Biochemist: The target is a phage major tail protein of the TP901-1 family: MATHAGSEGKVFIGSDQVAEIKSWSMEITSDTVDASIIGTSWRKNQATIKGWSGSFDGFWDETDTTGQGALSAGGTVTLNLYPEGDDTGATYWSGDAIITSISYNASFDGLVEASFSFTGTGALTESTVA

The starting binder is: SNKKKEELEFEEFLRQFEKLMKKIAAAFKKGDLKAVLQLVAQAIELIARRLKKTKNPKHRRLVKFMLKDEKKFQKFVKKYLKEKKKKKKKSQ

Modelled complex:
Amino acid sequence: MATHAGSEGKVFIGSDQVAEIKSWSMEITSDTVDASIIGTSWRKNQATIKGWSGSFDGFWDETDTTGQGALSAGGTVTLNLYPEGDDTGATYWSGDAIITSISYNASFDGLVEASFSFTGTGALTESTVA
Amino acid sequence: SNKKKEELEFEEFLRQFEKLMKKIAAAFKKGDLKAVLQLVAQAIELIARRLKKTKNPKHRRLVKFMLKDEKKFQKFVKKYLKEKKKKKKKSQ
Repeated sequence: MATHAGSEGKVFIGSDQVAEIKSWSMEITSDTVDASIIGTSWRKNQATIKGWSGSFDGFWDETDTTGQGALSAGGTVTLNLYPEGDDTGATYWSGDAIITSISYNASFDGLVEASFSFTGTGALTESTVA
Repeated sequence: SNKKKEELEFEEFLRQFEKLMKKIAAAFKKGDLKAVLQLVAQAIELIARRLKKTKNPKHRRLVKFMLKDEKKFQKFVKKYLKEKKKKKKKSQ
């Protein structure tokens, strides 16, 4: 079952927080279950994620070289996605992804908003902040 | 005024660019990297044309960044296509 997480939260590239992010969302495509496989061991294997992609949105910040600057096109980045902030005990998702596109809008007050789209390139793990 | 006209043209440019970015993201998600490269080339051309027409300093900084970023992404996609072909051969 695909999981969609849309909430205001934090986005990190490794240990570097991405500045000015207002929200993120993610679609998860899992191996939906081979219908010929039934049992407890099959439920454990169902947790294998086949794909994940999504976006995060915020205000464009030219000064954020370690966050937004690292999200401009190029290589794979390690994303850490926090739906409920990053206090001890909070859940987050971690994985390597490619930023596949960046789009922009001019807001009413003259600020530029940016939307960053990503596609996962490997495993996505759910973890808890220590 | 010329200021209002450039602002409206800039907003329209951003909307056109957003449409291309949505197509790129969809194509990348499907693994159609050749389609991605075609769309990226269109985006680079669109950005380059916008840069020639952009006088507002704030707009110019963004458009220059977009051009640099899209060219960098083009290089990345070519590399990623090569890596995906290796992975497919390995799984054969």

Structural biologist: All the structures and binding outcomes here are computer predictions, not measurements.

Biochemist: In round one, does the binder gain or lose affinity with p.Glu18Asp, p.Arg61Phe and p.Leu62Val?

Structural biologist: It loses a great deal of predicted affinity. Originally, binder Glu18 rests against target Ser103, binder Arg61 forms a salt bridge with target Glu62, and binder Leu62 nestles among target Trp60, Tyr104 and Val112. The variant has no reliable pose, but shortening two side chains and removing the positive charge could disturb all three sites.

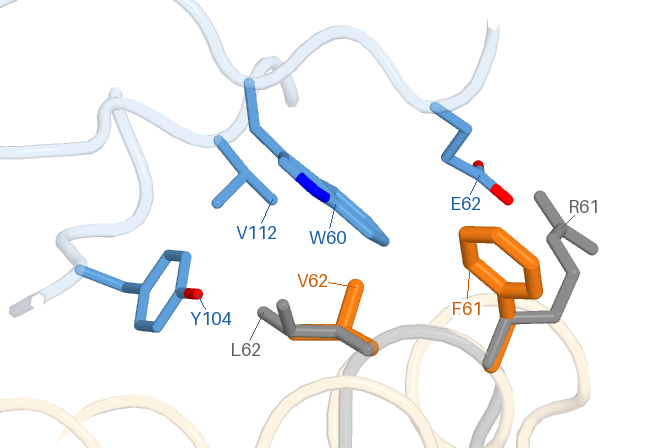
Substitutions p.Leu62Val and p.Arg61Phe are overlaid on the earlier pose, with old side chains gray, new ones orange, and target Trp60, Glu62, Tyr104 and Val112 blue. Throughout, dashed lines are the polar contacts of just the one model drawn; the text follows the consensus of the predictions, so the two can differ.

Biochemist: Would p.Phe76Met make the binder better?

Structural biologist: Probably not; it looks worse. Phe76, on binder helix 3, lies against target Gly74 and Ile98. Methionine's placement is uncertain, but a flexible chain may cover that surface less well than a flat ring.

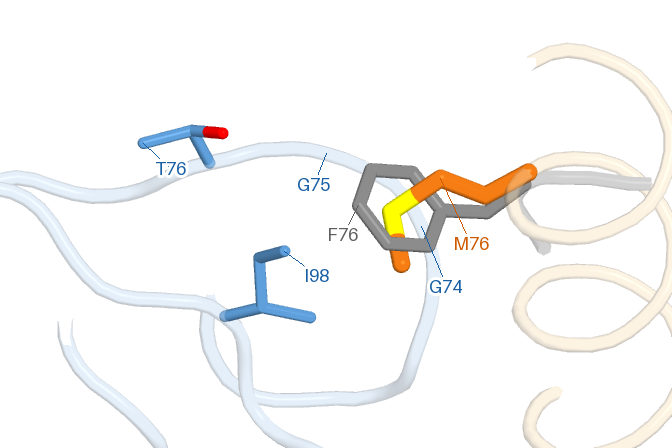
Here p.Phe76Met is overlaid on the earlier pose near target Gly74, Gly75 and Ile98.

Biochemist: With p.Lys58Asn, p.Leu62Met and p.Lys72Leu, would binding be weaker or stronger?

Structural biologist: Much weaker, the prediction says. Binder Lys58 only grazes target Gly110 and Leu111, as binder Lys72 does target Ser72. That makes replacing the well-packed Leu62 a suspect, though the substitutions come together and yield no dependable pose.

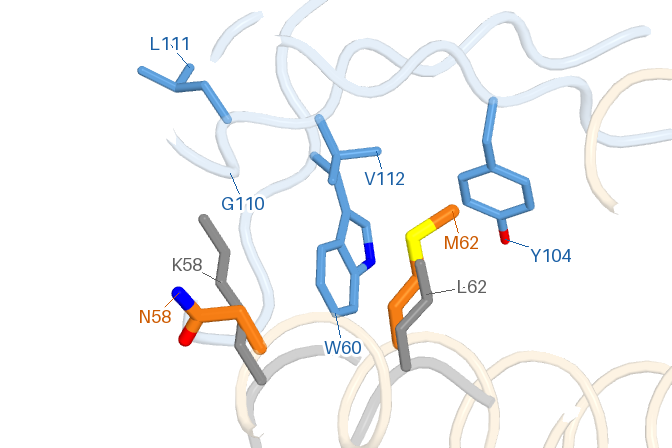
Substitutions p.Leu62Met and p.Lys58Asn appear with target Trp60, Tyr104, Gly110 and Val112.

Biochemist: Is the variant with p.Phe28Tyr, p.Leu62Ala and p.Phe76Tyr worse at binding?

Structural biologist: Yes, it is predicted to be far worse. Phe28, on binder helix 1, touches target Ile98 and Thr100. Both rings gain hydroxyls that may be costly to bury, while alanine removes most of the leucine's bulk. The new contacts are unresolved, so I cannot divide the blame.

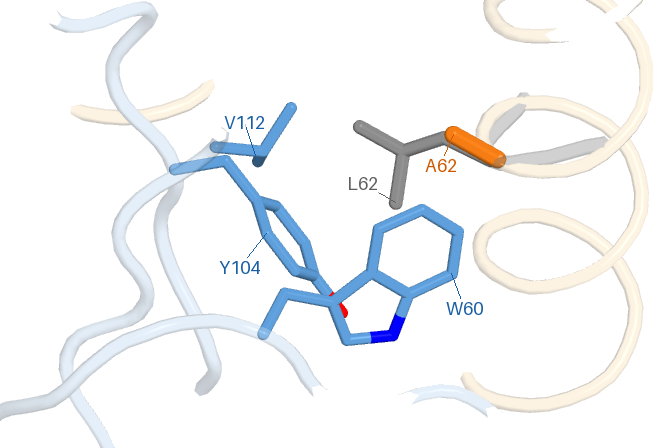
Here p.Leu62Ala is overlaid on the earlier pose beside target Trp60, Tyr104 and Val112.

Biochemist: Does the p.Met66Gln variant still hold onto the target as well?

Structural biologist: No, its modelled hold is far weaker. Met66, on binder helix 3, leans on target Tyr104. Glutamine is similar in length, but its polar amide probably suits this hydrophobic contact poorly, and no clear pose emerges.

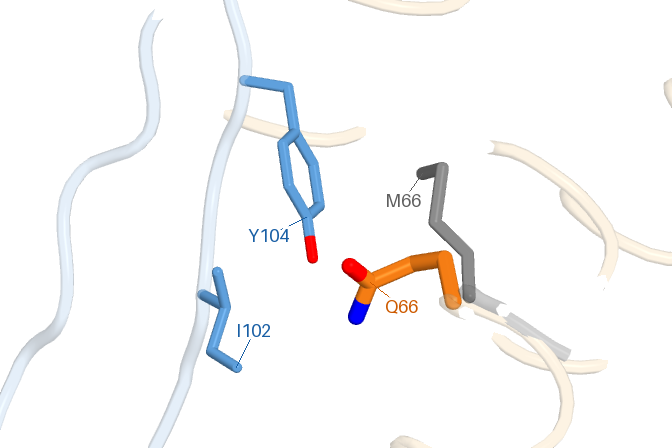
Here p.Met66Gln is overlaid on the earlier pose near target Ile102 and Tyr104.

Biochemist: Does p.Leu14Met gain or lose affinity?

Structural biologist: It loses predicted affinity. Leu14, on binder helix 1, sits against target Tyr104 and Asn105. The variant cannot be placed reliably; since both residues are hydrophobic, leucine's branched shape may be what matters.

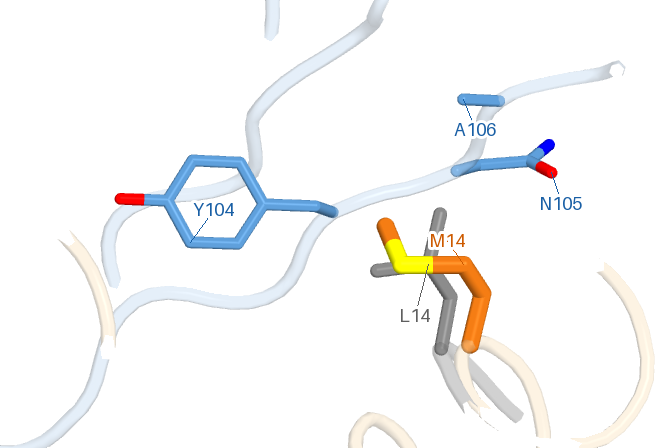
Substitution p.Leu14Met appears with target Tyr104, Asn105 and Ala106.

Biochemist: Would p.Ala25Trp improve the binder?

Structural biologist: Probably not; it looks far worse. Ala25, on binder helix 1, just brushes target Thr100 and Ser101. There may be too little room against that strand for tryptophan, though no trustworthy pose confirms a clash.

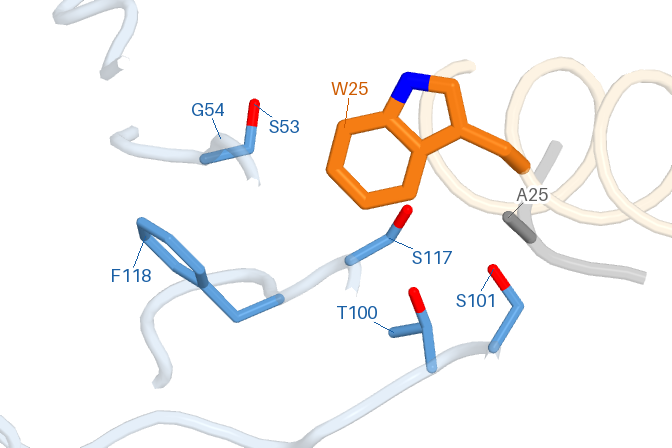
Substitution p.Ala25Trp appears with target Ser53, Thr100, Ser101 and Ser117.

Biochemist: The incumbent, our best so far, is still the starting design. Would p.Glu11Gln with p.Ile24Val bind more weakly or more strongly?

Structural biologist: More strongly, by prediction, so both helix 1 substitutions carry forward. Binder Glu11 simply touches target Ala106, whereas Gln11 hydrogen-bonds to its backbone, and binder Phe10 joins in against that alanine. Binder residue 24 skims target Thr100 either way. An amide can donate a hydrogen bond where a carboxylate cannot, which may help, but neither substitution is tested alone.

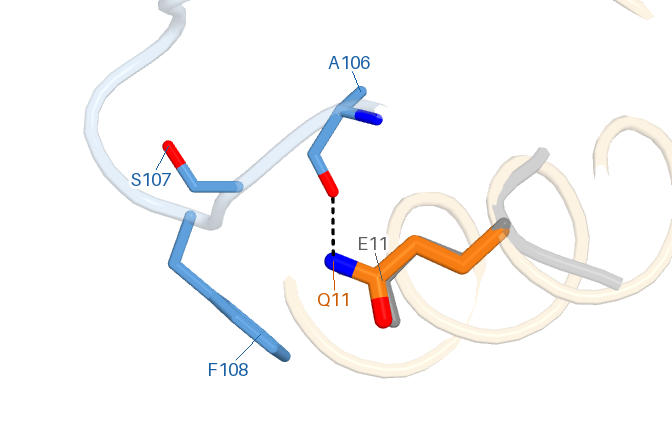
Substitution p.Glu11Gln appears with target Ala106, Ser107 and Phe108.

Biochemist: Is p.Phe73Tyr worse at binding than this new incumbent?

Structural biologist: No, it is predicted to be better, and it is kept. In the incumbent, Phe73 on helix 3 meets target Gly74 and Thr100. Tyrosine retains both, adds target Ala73 and hydrogen-bonds to the Thr100 backbone, plausibly anchoring the ring through its hydroxyl.

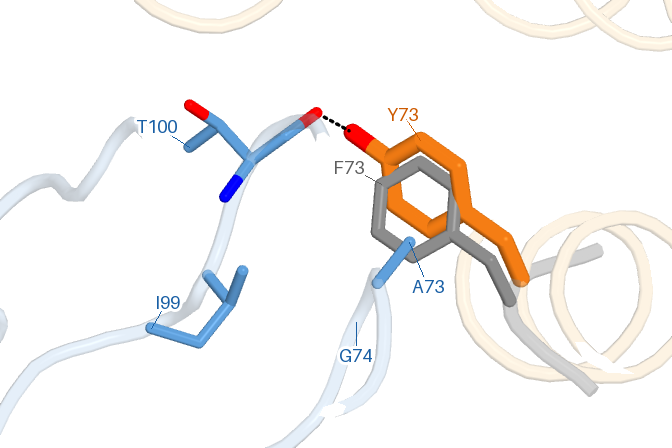
Substitution p.Phe73Tyr appears with target Ala73, Gly74 and Thr100.

Biochemist: With p.Tyr73Arg, does the binder hold on as well as before?

Structural biologist: Yes, and even better in the model, so arginine takes over. It keeps the target Ala73 contact and the Thr100 backbone bond, but stops packing against Gly74 and Thr100. Binder Phe17 and Met21 also lose target Ser103, and binder Lys29 loses its salt bridge to target Glu27. Arginine is a versatile hydrogen-bond donor, but these contacts do not explain the gain.

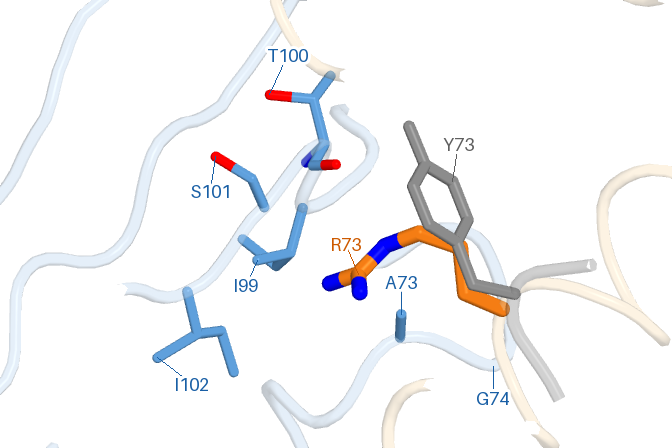
Substitution p.Tyr73Arg appears with target Ala73, Gly74 and Thr100.

Biochemist: Do p.Lys58Tyr and p.Leu62Met together gain or lose affinity?

Structural biologist: They lose computed affinity. Binder residue 58 trades a hydrogen bond to the target Gly110 backbone for contact with target Trp60 and Val112. Binder Met62 keeps leucine's three partners, while binder Phe10 leaves target Ala106. The lost contacts or a poorer methionine fit could be responsible.

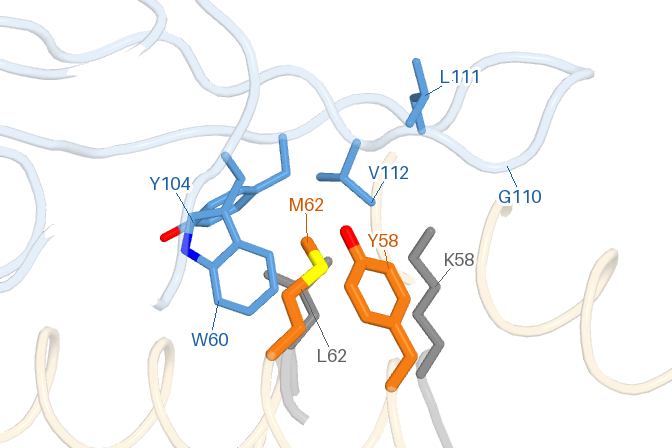
Substitutions p.Leu62Met and p.Lys58Tyr appear with target Trp60, Tyr104, Gly110 and Val112.

Biochemist: Would p.Thr54Val make the binder better?

Structural biologist: Probably not; it looks unchanged, and the incumbent stays. Neither side chain at this binder loop position steadily touches the target. Binder Lys58 picks up target Trp60, without evident benefit.

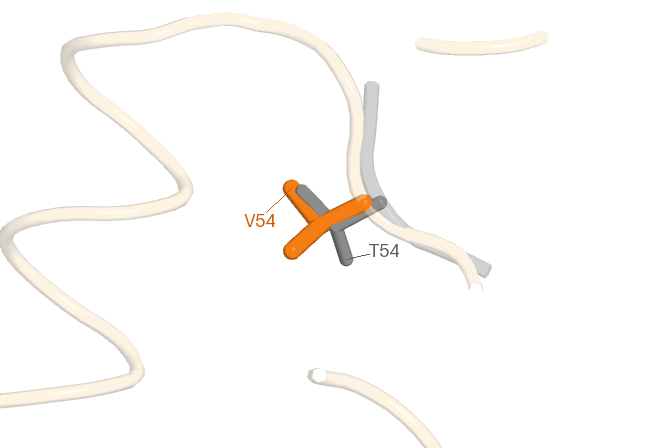
Substitution p.Thr54Val is shown with no target residue close enough to draw.

Biochemist: Would p.Phe65Leu, p.Asp69Trp and p.Arg73Lys weaken or strengthen binding?

Structural biologist: They are expected to weaken it greatly. Along helix 3, binder Phe65 touches target Trp60 and Tyr104, but leucine reaches only Trp60. Binder Trp69 keeps target Ser72 and adds Ile102, but forfeits aspartate's hydrogen bond to the target Ala73 backbone. Binder Lys73 still bonds to target Thr100 but leaves Ala73.

Elsewhere, binder Glu7 loses target Phe108 and binder Leu62 loses target Val112, although binder Lys58 gains target Trp60. Such scattered changes suggest that the trio shifts how the helices sit.

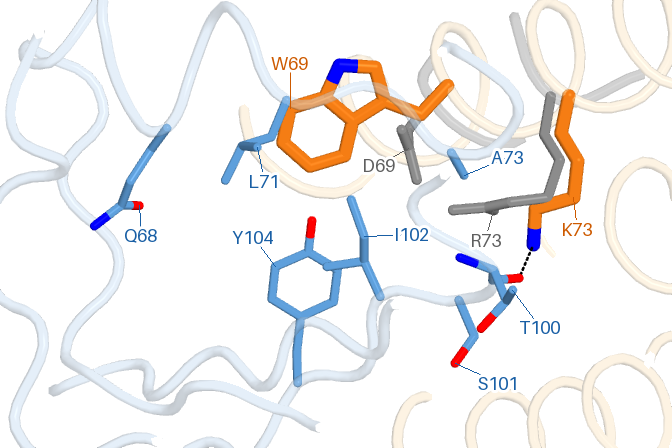
Substitutions p.Asp69Trp and p.Arg73Lys appear with target Ala73, Thr100, Ile102 and Tyr104.

Biochemist: Is the next round's variant, with p.Glu6Arg, p.Glu18Ala and p.Phe65His, worse at binding?

Structural biologist: No, it is predicted to be better, and all three carry forward. Binder His65 stays against target Trp60 and replaces packing against Tyr104 with a hydrogen bond, as a polar ring can. Binder residue 6 has no steady contact either way. Binder Ala18 largely withdraws from target Ser103, while binder Phe17 and Met21 regain it, and the Met21 backbone bonds to target Ser101. Both the histidine bond and closer seating of helix 1 could contribute.

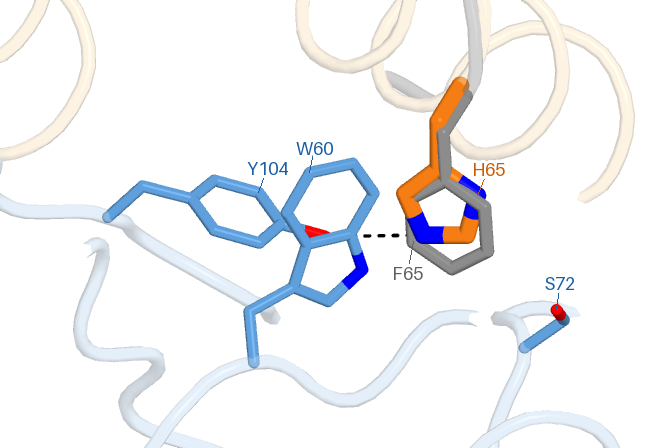
Substitution p.Phe65His appears with target Trp60, Ser72 and Tyr104.

Biochemist: Does p.Leu62Asn hold on as well as that incumbent?

Structural biologist: No, its predicted hold is far weaker, with no convincing pose. Here binder Leu62 changes alone. Asparagine is roughly similar in shape but polar, which suggests that target Trp60, Tyr104 and Val112 need a hydrophobic partner.

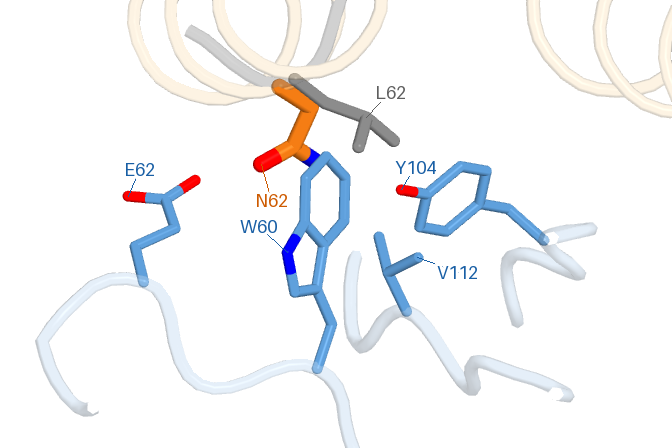
Substitution p.Leu62Asn appears with target Trp60, Glu62, Tyr104 and Val112.

Biochemist: Does p.Lys85Ala gain or lose affinity?

Structural biologist: Neither; predicted affinity is conserved, and the incumbent stands. This far along binder helix 3, neither lysine nor alanine makes lasting contact with the target.

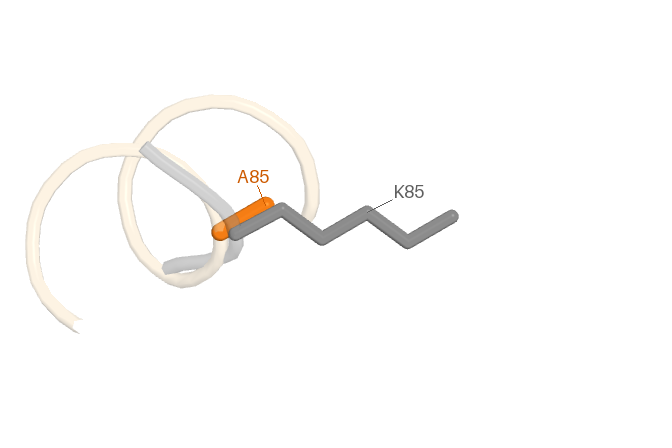
Substitution p.Lys85Ala is shown with no target residue nearby.

Biochemist: Would p.Glu45Lys make the binder better?

Structural biologist: Probably not; it looks about equal and is not kept. On binder helix 2, neither residue engages the target steadily. Binder Leu8 loses target Phe108, and binder Lys29 loses the bridge to target Glu27 that the incumbent has recovered, apparently at little cost.

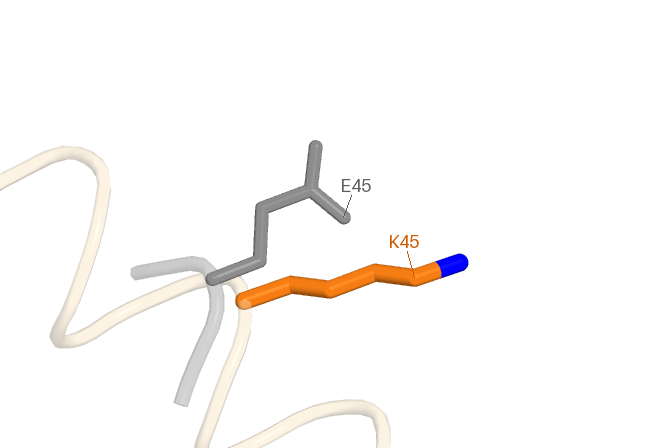
Substitution p.Glu45Lys is shown with no target residue within drawing range.

Biochemist: Which design is best overall?

Structural biologist: The one from round fourteen, predicted to bind far better than the start. Relative to that start, it carries p.Glu6Arg, p.Glu11Gln, p.Glu18Ala, p.Ile24Val, p.Phe65His and p.Phe73Arg: SNKKKRELEFQEFLRQFAKLMKKVAAAFKKGDLKAVLQLVAQAIELIARRLKKTKNPKHRRLVKHMLKDEKKRQKFVKKYLKEKKKKKKKSQ

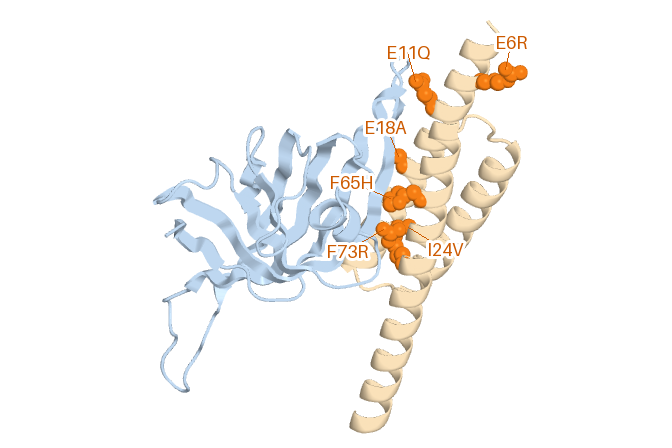
The final complex shows the target in pale blue and the binder in pale orange, with side chains that differ from the start as orange spheres.

Biochemist: So what does this target want from a binder?

Structural biologist: The predictions favor hydrophobic packing from helices 1 and 3. Binder Leu14, Leu62 and Met66 gather around target Tyr104, while binder Phe28 and Phe76 cover target Ile98. They also favor well-placed hydrogen bonds: arginine, or less so tyrosine, at binder position 73 reaching the target Thr100 backbone. Binder Gln11 bonding to target Ala106 and binder His65 to target Tyr104 fit that pattern, though each arrives alongside other substitutions.

They argue against polar amides at binder positions 62 and 66, methionine at 14 or 76, and a bulky residue at 25. The substitutions tried away from the interface at 45, 54 and 85 offer no predicted gain.